Biochemist: A single tryptophan lies among the strands at this site on our target, an ACT domain-containing protein from rosids. The binder is an antibody Fv.

The target reads: MELFRPLRVAVVSRGPDTELLVANPVELSGRGRPLVFHDITLALKNLNIQIFSVEIGRHMIRDREWEVYRILLEEGDSHHVSRNMIEEGVRKLLMGWE

The starting design reads: VH: EVQLVESGGGLVQPGGSLRLSCAASGFTLNDVAMHWVRQAPGKGLEWVASIFVPLNFTSYADSVKGRFTISADTSKNTAYLQMNSLRAEDTAVYYCARSDDPDDNFNPSTQTFDYWGQGTLVTVSS VL: DIQMTQSPSSLSASVGDRVTITCRASQSISNELAWYQQKPGKAPKLLIYSASSLQSGVPSRFSGSRSGTDFTLTISSLQPEDFATYYCQQTYSVTTFGQGTKVEIK

Here is the predicted structure of the unmutated complex.
């Protein structure tokens, strides 16, 4: 069951900033998803969203090690992309790794 | 037994500051989300802020962005709400709440609240 | 933001009555809805999560259901301890609550 808990995608607020979180269990990262970051950037490009900064790290959460991408987003005044659209767009592009 | 105990409420003038504390027992904050929800006298519930503690991911209601800061100290097993630039409309009972989502929902702003404290009253008045 | 509209705002009923409370979402929220009970002077208590799942320790007379964007909390046989205000909460997007429904027992 734990081996089938796929990556997590969330959009959260950190004060005035919007952050995209993508988290993948470490055992999956090392075996079959070498282009996670590339696909994240492609998904955001498809939504016309620019990246301000990226942080990648490993975290132990509930006795499982996760590879976590924390991506601060830039949003223009003319964008009408909701948080749910960002999550779904990123998840859809990464779908094969779930 | 899961328990949440809020403290730090009181009377404060407009423009003032308060820090609320939520001491947790019966579980550790390390793997959960913590939340603040407020209720103005005679009114309904309003979500204020949340933190997913393991990754320090925070989210805030628009009405408090820039004025309130949620945080957690895992060594003290306590969550906090720093409230600055207080206004009369911030007058409410402030509850802290927990989420322990077994499906690893890391987004603190989309969770249900399985345990609540008994609240602490904040009154903002001249 | 997703608005949650509860109805009625209040109701009075007798012990033993079947009571229904509705909550309508301003858009689709899948099953991402919870129900809470709040008694005067007390913190809210989680009753129902995921629209229809009963929280542990909650009496079986409480049930939840969904039809599209309409969600219903039902109390099959009202008891004296069910005097309270009931709130729905959506958790599909940034969480919001309904305005509440006060249930008074005659």
């Amino acid at each position: 069951m734990e081996l089938f808990r796929p990556l997590r995608v969330a959009v959260v607020s950190r004060g005035p900033d919007t952050e995209l979180l993508v988290a993948n269990p470490v055992e999956l990262s090392g075996r079959g998803r070498p282009l996670v970051f590339h696909d994240i950037t492609l998904a955001l490009k498809n939504l016309n969203i620019q990246i301000f900064s990226v942080e990648i790290g490993r975290h132990m959460i509930r006795d499982r090690e996760w590879e976590v991408y924390r991506i601060l987003l830039e949003e223009g005044d003319s964008h009408h992309v909701s948080r749910n659209m960002i999550e779904e767009g990123v998840r859809k592009l990464l779908m094969g790794w779930e | 037994e899961v328990q949440l105990v809020e403290s730090g409420g009181g009377l404060v003038q407009p423009g003032g500051s308060l820090r609320l504390s939520c001491a947790a027992s019966g579980f550790t904050l390390n793997d959960v989300a913590m939340h603040w929800v407020r209720q103005a006298p005679g009114k309904g519930l309003e979500w204020v802020a949340s933190i997913f503690v393991p990754l320090n991911f925070t989210s805030y209601a628009d009405s408090v962005k820039g004025r309130f800061t949620i945080s957690a100290d895992t060594s003290k097993n306590t969550a906090y709400l720093q409230m600055n630039s207080l206004r009369a409309e911030d007058t409410a009972v402030y509850y802290c709440a927990r989420s322990d989502d077994p499906d690893d929902n890391f987004n603190p702003s989309t969770q249900t609240f399985d345990y609540w404290g008994q609240g602490t009253l904040v009154t903002v008045s001249s | 933001d997703i608005q949650m509209t509860q109805s009625p705002s209040s109701l009075s009923a007798s012990v033993g009555d079947r009571v229904t409370i509705t909550c309508r979402a301003s858009q689709s929220i899948s099953n991402e809805l919870a129900w809470y009970q709040q008694k005067p002077g007390k913190a809210p208590k989680l009753l129902i999560y995921s629209a229809s799942s009963l929280q542990s320790g909650v009496p079986s007379r409480f049930s939840g259901s969904r039809s599209g964007t309409d969600f219903t909390l039902t109390i099959s046989s009202l008891q004296p301890e069910d005097f309270a205000t009931y709130y729905c909460q959506q958790t599909y997007s940034v969480t919001t609550f309904g305005q509440g429904t006060k249930v008074e027992i005659k």

Structural biologist: Every structure and effect on binding here is computed, and however plausible, none is measured. Numbering runs sequentially along each chain. Binder residues carry VH or VL, and all others belong to the target.

Biochemist: The first round puts asparagine in place of both VH Ser59 and VL Ser93. What happens?

Structural biologist: Predicted affinity falls. Both serines only graze the target, whereas VH Asn59 hydrogen-bonds to Arg83 and the backbone of Val11 and Ser13, and VL Asn93 to Asn84. However, VH Asp31 loses a hydrogen bond to Arg62, and VH Phe57 leaves Glu19. The new bonds may not repay those losses.

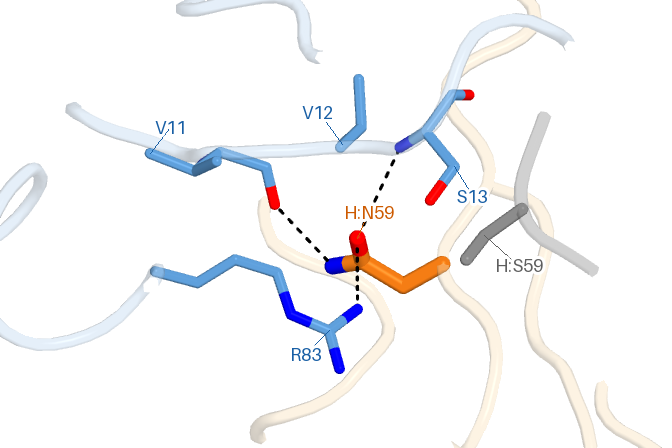
Asparagine (orange) in place of VH Ser59 (gray), with target Val11, Val12, Ser13 and Arg83 in blue. Throughout, dashed lines are the polar contacts of just the one model drawn; some don't hold up in repeat predictions, and the text doesn't count them.

Biochemist: What about arginine in place of VH Leu55 and alanine in place of VH Thr58?

Structural biologist: That pair underperforms badly in silico, with no reliable placement on the target. In CDR-H2, VH Leu55 nestles against His59, Ile61 and Val68, a largely nonpolar patch that probably resists a charge, though the alanine may share the blame.

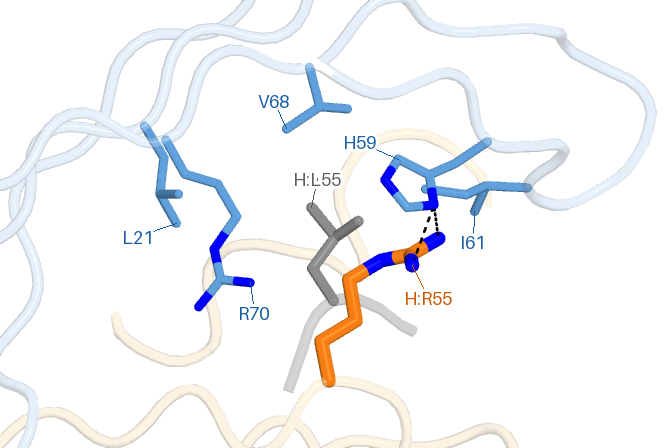
Arginine in place of VH Leu55, with target His59, Ile61, Val68 and Arg70.

Biochemist: And tyrosine in place of VH Phe57, with tryptophan in place of VL Tyr92?

Structural biologist: Predicted affinity drops. The tyrosine keeps the phenylalanine's contacts with Val12, Glu19 and Leu21 and adds hydrogen bonds to Glu19 and Arg70, but VH Leu55 loses Val68. The tryptophan merely brushes Asn84 and Glu88. Accommodating the hydroxyl may disturb the neighbouring packing.

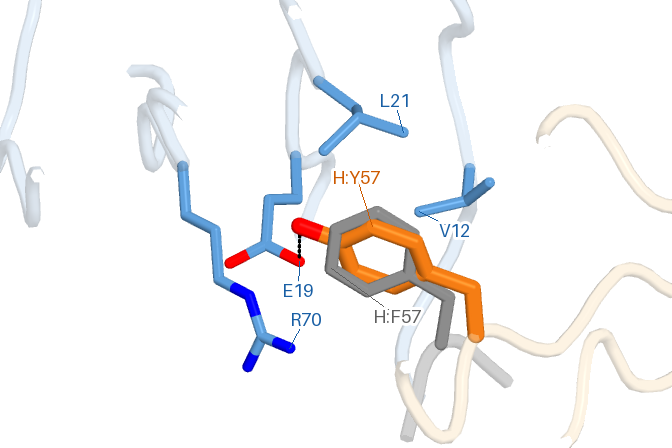
Tyrosine in place of VH Phe57, with target Val12, Glu19, Leu21 and Arg70.

Biochemist: How does methionine in place of VH Ser59 fare with arginine in place of VH Phe106?

Structural biologist: Predicted affinity falls steeply, and no trustworthy complex emerges. VH Phe106, in CDR-H3, lies among Arg8, Leu21, Ala23, Ile61 and that tryptophan, Trp66. Arginine would bring positive charge into a mostly hydrophobic hollow beside Arg8, a likely mismatch.

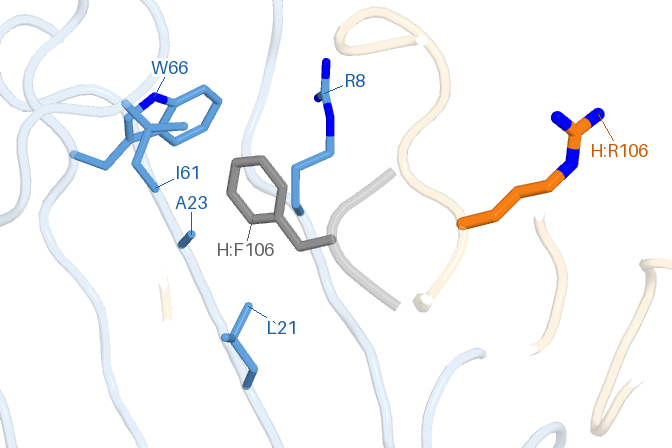
Arginine in place of VH Phe106, laid onto the earlier pose, with target Arg8, Leu21, Ile61 and Trp66.

Biochemist: Then tyrosine in place of VH Thr28 and leucine in place of VH Phe106?

Structural biologist: The variant underperforms heavily in silico, and its docking is uncertain. VH Thr28 has no lasting target contact, so suspicion rests on the leucine. It is hydrophobic, but may lack the broad face needed to span Ile61 and Trp66.

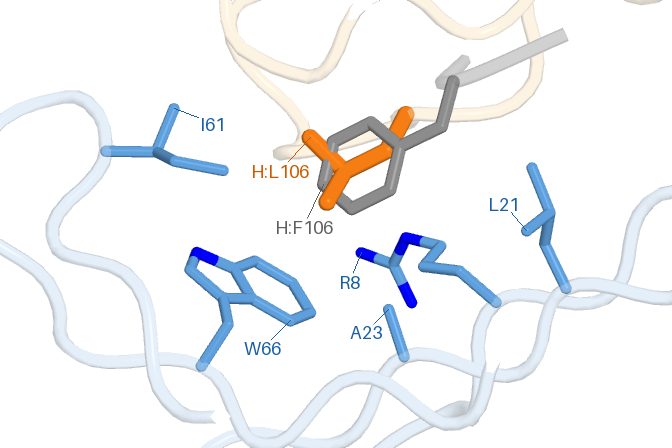
Leucine in place of VH Phe106, with target Leu21, Ala23, Ile61 and Trp66.

Biochemist: What of tyrosine in place of VH Asp101 and isoleucine in place of VH Phe106?

Structural biologist: There is a large fall in predicted affinity, without a dependable pose. VH Asp101 hydrogen-bonds to Arg62 through its backbone. The pair removes both an acid near that arginine and the aromatic ring, and either could matter.

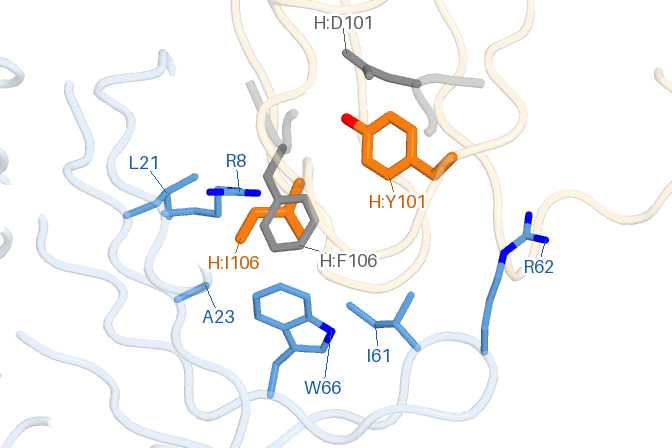
Isoleucine in place of VH Phe106 and tyrosine in place of VH Asp101, with target Ile61, Arg62 and Trp66.

Biochemist: Round seven has alanine in place of VH Ser59 and tyrosine in place of VH Asp103.

Structural biologist: Predicted affinity is essentially unchanged, so the starting design remains the current lead. The alanine meets Val12. The tyrosine keeps the aspartate's backbone bond to Arg8, bonds to the Ile61 backbone and rests against Arg62, Arg64 and Trp66. VH Asp104 loses its own backbone bond to Arg8, perhaps offsetting those gains.

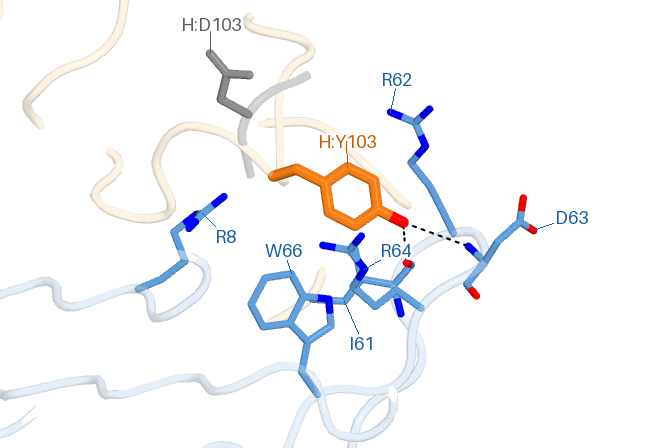
Tyrosine in place of VH Asp103, the old binder laid onto the new pose, with target Arg8, Arg62, Arg64 and Trp66.

Biochemist: And serine in place of both VH Thr58 and VH Pro108?

Structural biologist: Predicted affinity falls sharply, leaving no convincing pose. Both original residues only skim the target around Val12, so contacts don't explain it. The proline may help hold CDR-H3 in shape.

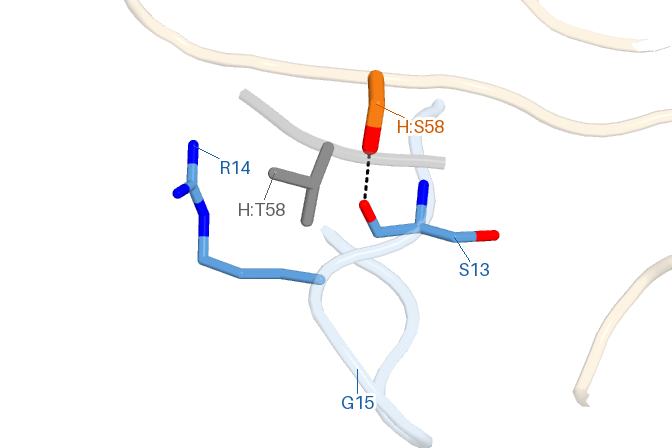
Serine in place of VH Thr58, with target Ser13, Arg14 and Gly15.

Biochemist: What follows from glutamine in place of VH Asn56 and glutamate in place of VH Asn107?

Structural biologist: The design underperforms by a wide margin in silico and cannot be placed reliably. VH Asn56 hardly reaches Arg14, while VH Asn107 sits against Ala10. A longer, charged side chain may fit poorly over that small nonpolar residue.

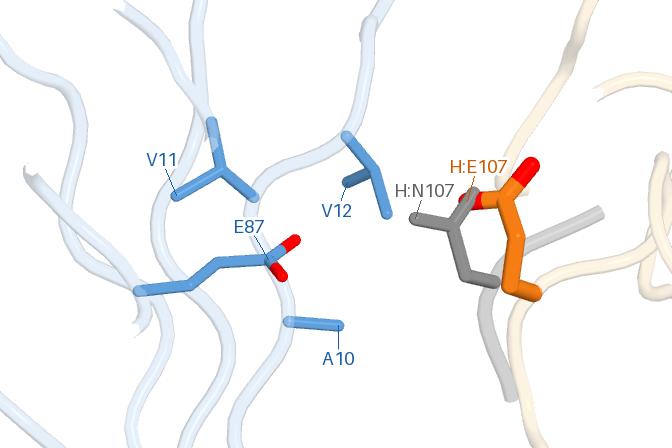
Glutamate in place of VH Asn107, with target Ala10, Val11, Val12 and Glu87.

Biochemist: Next is tryptophan in place of VH Asp103, with glutamate in place of VH Ser109.

Structural biologist: Predicted affinity plunges, and the binding geometry is unresolved. VH Asp103 holds Arg8 through its backbone and VH Ser109 has no stable contact, which explains little. Tyrosine is tolerated at VH position 103, so bulk alone is a doubtful cause.

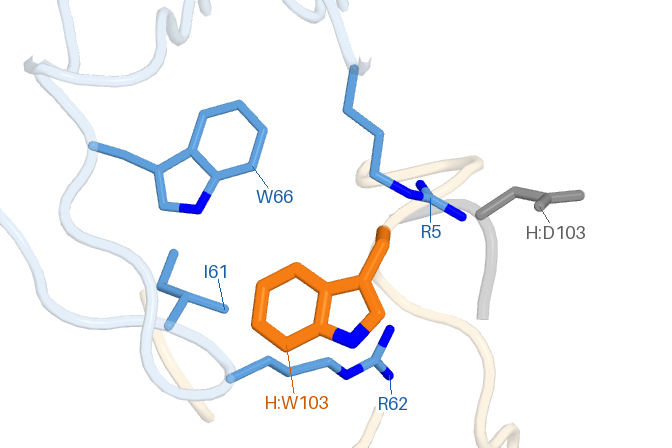
Tryptophan in place of VH Asp103, laid onto the earlier pose, with target Arg5, Ile61, Arg62 and Trp66.

Biochemist: How about proline in place of VH Thr58 and arginine in place of VH Pro102?

Structural biologist: Predicted affinity rises, and this becomes the current lead, with both changes carried forward. The proline lies against Arg14, which the threonine only brushes. VH Tyr60 also meets Arg14 and pairs backbones with Ser13, and the VH Asn56 backbone bonds to Arg70. The new arginine finds no steady partner, while Arg62 loses a hydrogen bond with VH Asp31 and a salt bridge with VH Asp100. Proline may brace CDR-H2 against the target, though its effect isn't isolated.

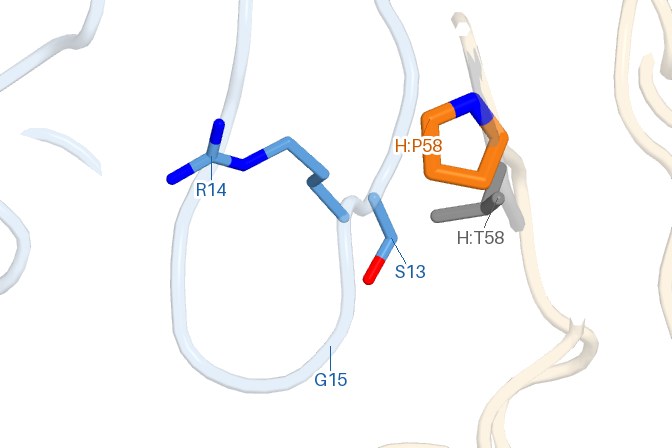
Proline in place of VH Thr58, with target Ser13, Arg14 and Gly15.

Biochemist: From there, glutamate in place of VH Asn56 and tryptophan in place of VH Ser59?

Structural biologist: This greatly underperforms the current lead in silico, with no credible pose. VH Asn56 now bonds to Arg70 and VH Ser59 sits against Val12, where an indole may be too large.

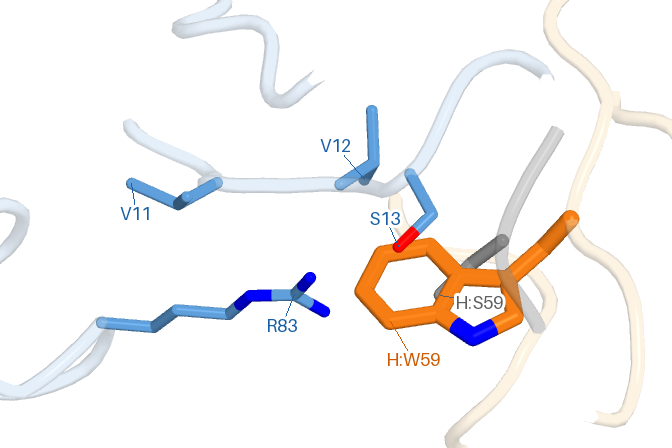
Tryptophan in place of VH Ser59, with target Val11, Val12, Ser13 and Arg83.

Biochemist: And valine in place of both VH Asp103 and VH Phe106?

Structural biologist: Predicted affinity falls a long way, and the complex is poorly defined. Valine could in principle keep the aspartate's backbone bond to Arg8, but seems too short to fill the ring's space between Ala23, Ile61 and Trp66.

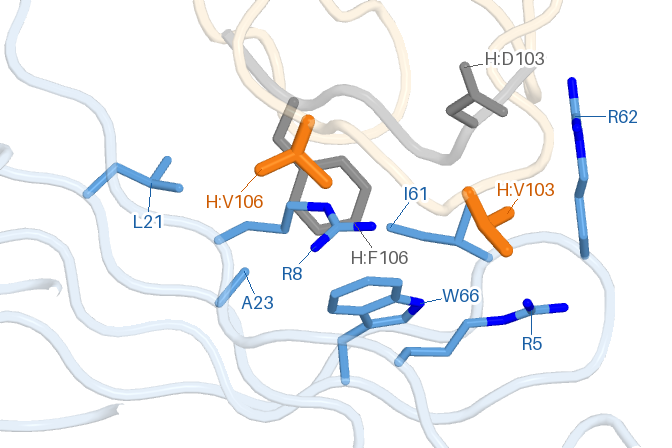
Valine in place of VH Phe106 and VH Asp103, with target Arg8, Ala23, Ile61 and Trp66.

Biochemist: What about lysine in place of VL Glu32 and glutamate in place of VL Val94?

Structural biologist: The pair outperforms the current lead in silico, and both changes are kept. Neither original residue steadily contacts the target, nor does the lysine. The glutamate, in CDR-L3, forms a salt bridge with Arg83 on the target's helix, which VH Asp62 gives up. VH Asp104 also gains a bridge to Arg8. Better charge pairing is plausible, though the lysine could help indirectly.

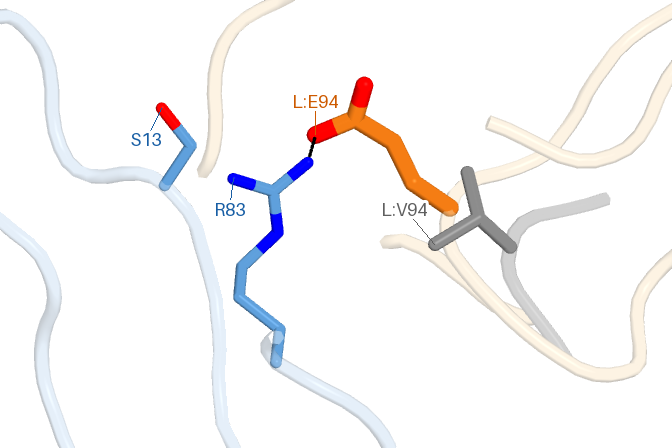
Glutamate in place of VL Val94, with target Ser13 and Arg83.

Biochemist: Then glutamine in place of VH Phe57 and glycine in place of VH Ser109?

Structural biologist: Predicted affinity declines. Glutamine retains Val12 and Leu21 and hydrogen-bonds to Glu19 and Arg70, but loses the ring's contact with Ala10. The glycine gives up only a faint touch on Val12. Despite gains at Arg62 and Val11, VH Leu55, VH Asn56 and VH Ser59 all lose contacts, suggesting that the ring helps seat the whole loop.

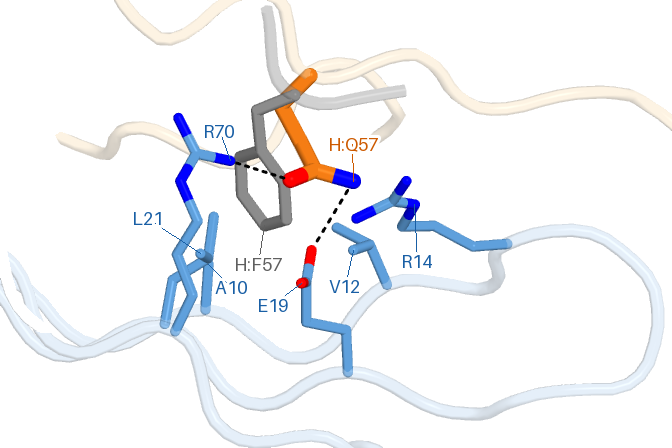
Glutamine in place of VH Phe57, with target Ala10, Val12, Glu19, Leu21 and Arg70.

Biochemist: How does valine in place of VH Phe57 do with tyrosine in place of VH Phe106?

Structural biologist: It underperforms severely in silico, and the binder shifts. Valine reaches only Val12 and Leu21. Tyrosine keeps Arg8 and Ala23 but loses Ile61 and Trp66, and VH Phe52 also leaves Ile61. The hollow may not accept a hydroxyl, although the valine could also drive the shift.

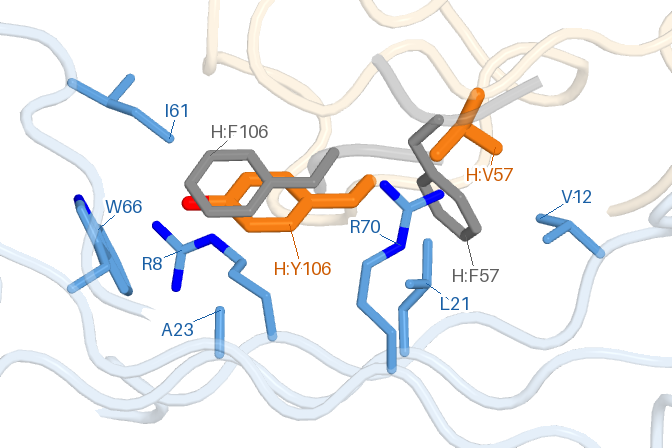
Tyrosine in place of VH Phe106 and valine in place of VH Phe57, with target Val12, Leu21, Ile61 and Trp66.

Biochemist: And isoleucine in place of VH Pro58, with glycine in place of VH Gln111?

Structural biologist: Predicted affinity falls, and the binder docks differently. The proline's contact with Arg14 disappears, and the isoleucine just grazes Arg62. VH position 111 has no steady contact either way. Both changes could make their loops more flexible.

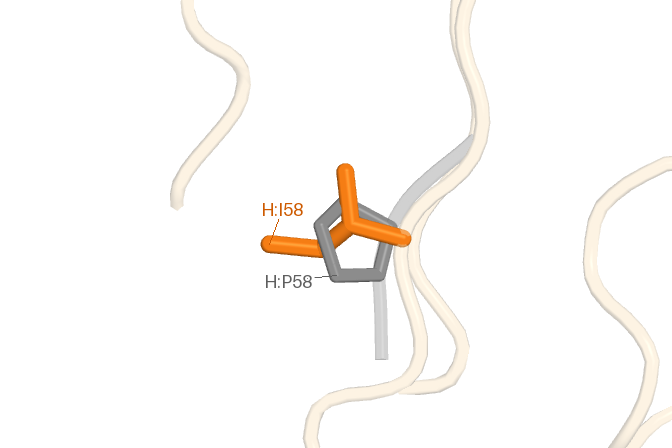
Isoleucine in place of VH Pro58, the old binder laid onto the new pose, with no target residue close enough to draw.

Biochemist: What of tryptophan in place of VH Asp104 and asparagine in place of VL Ser93?

Structural biologist: That underperforms the current lead in silico. Tryptophan keeps the backbone bond to Arg8 and leans on Ile61 and Arg62, but forfeits the salt bridges to Arg8 and Arg62. The asparagine, like the serine, scarcely reaches Asn84. Added packing apparently cannot replace the charge.

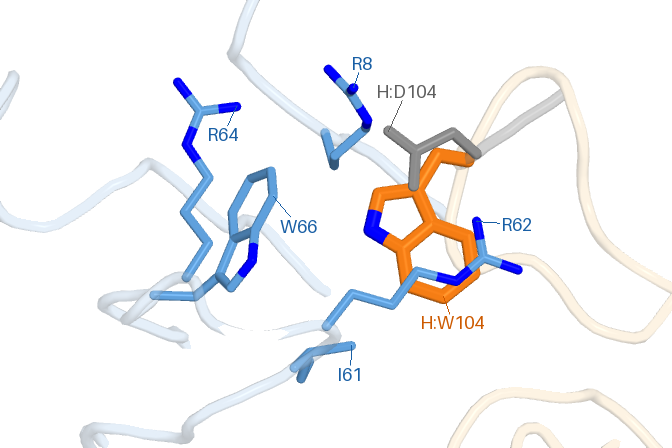
Tryptophan in place of VH Asp104, with target Arg8, Ile61, Arg62 and Trp66.

Biochemist: Which design comes out best overall?

Structural biologist: The one from round fourteen, carrying VH Pro58, VH Arg102, VL Lys32 and VL Glu94. It far outperforms the start in silico, with a confidently modelled interface.

Its sequence is: VH: EVQLVESGGGLVQPGGSLRLSCAASGFTLNDVAMHWVRQAPGKGLEWVASIFVPLNFPSYADSVKGRFTISADTSKNTAYLQMNSLRAEDTAVYYCARSDDRDDNFNPSTQTFDYWGQGTLVTVSS VL: DIQMTQSPSSLSASVGDRVTITCRASQSISNKLAWYQQKPGKAPKLLIYSASSLQSGVPSRFSGSRSGTDFTLTISSLQPEDFATYYCQQTYSETTFGQGTKVEIK

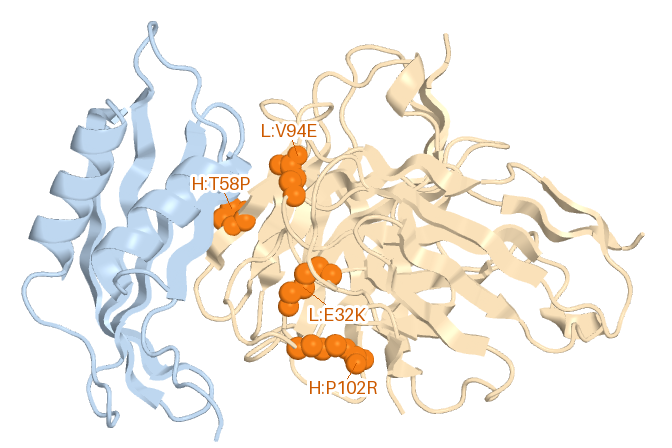
The final complex, with the target pale blue, the binder pale orange and side chains that differ from the start as orange spheres.

Biochemist: So what does this target want from a binder?

Structural biologist: The predictions favor a hydrophobic centre over its strands: VH Phe106 against Ala23, Ile61 and Trp66, VH Phe57 across Ala10, Val12 and Leu21, and VH Leu55 joining VH Phe52 and VH Pro54 around Ile61. At the rim they favor acids facing arginines, with VH Asp104 at Arg8 and Arg62, VH Asp101 at Arg62 and VL Glu94 at Arg83. Beside Ser13 and Arg14, they favor proline at VH position 58, followed by a small residue.

Because the changes come in pairs, individual preferences remain inferences. Still, the predictions argue against shrinking either central phenylalanine, adding polarity to the hydrophobic centre, loosening the loops, or trading salt bridges for bulk.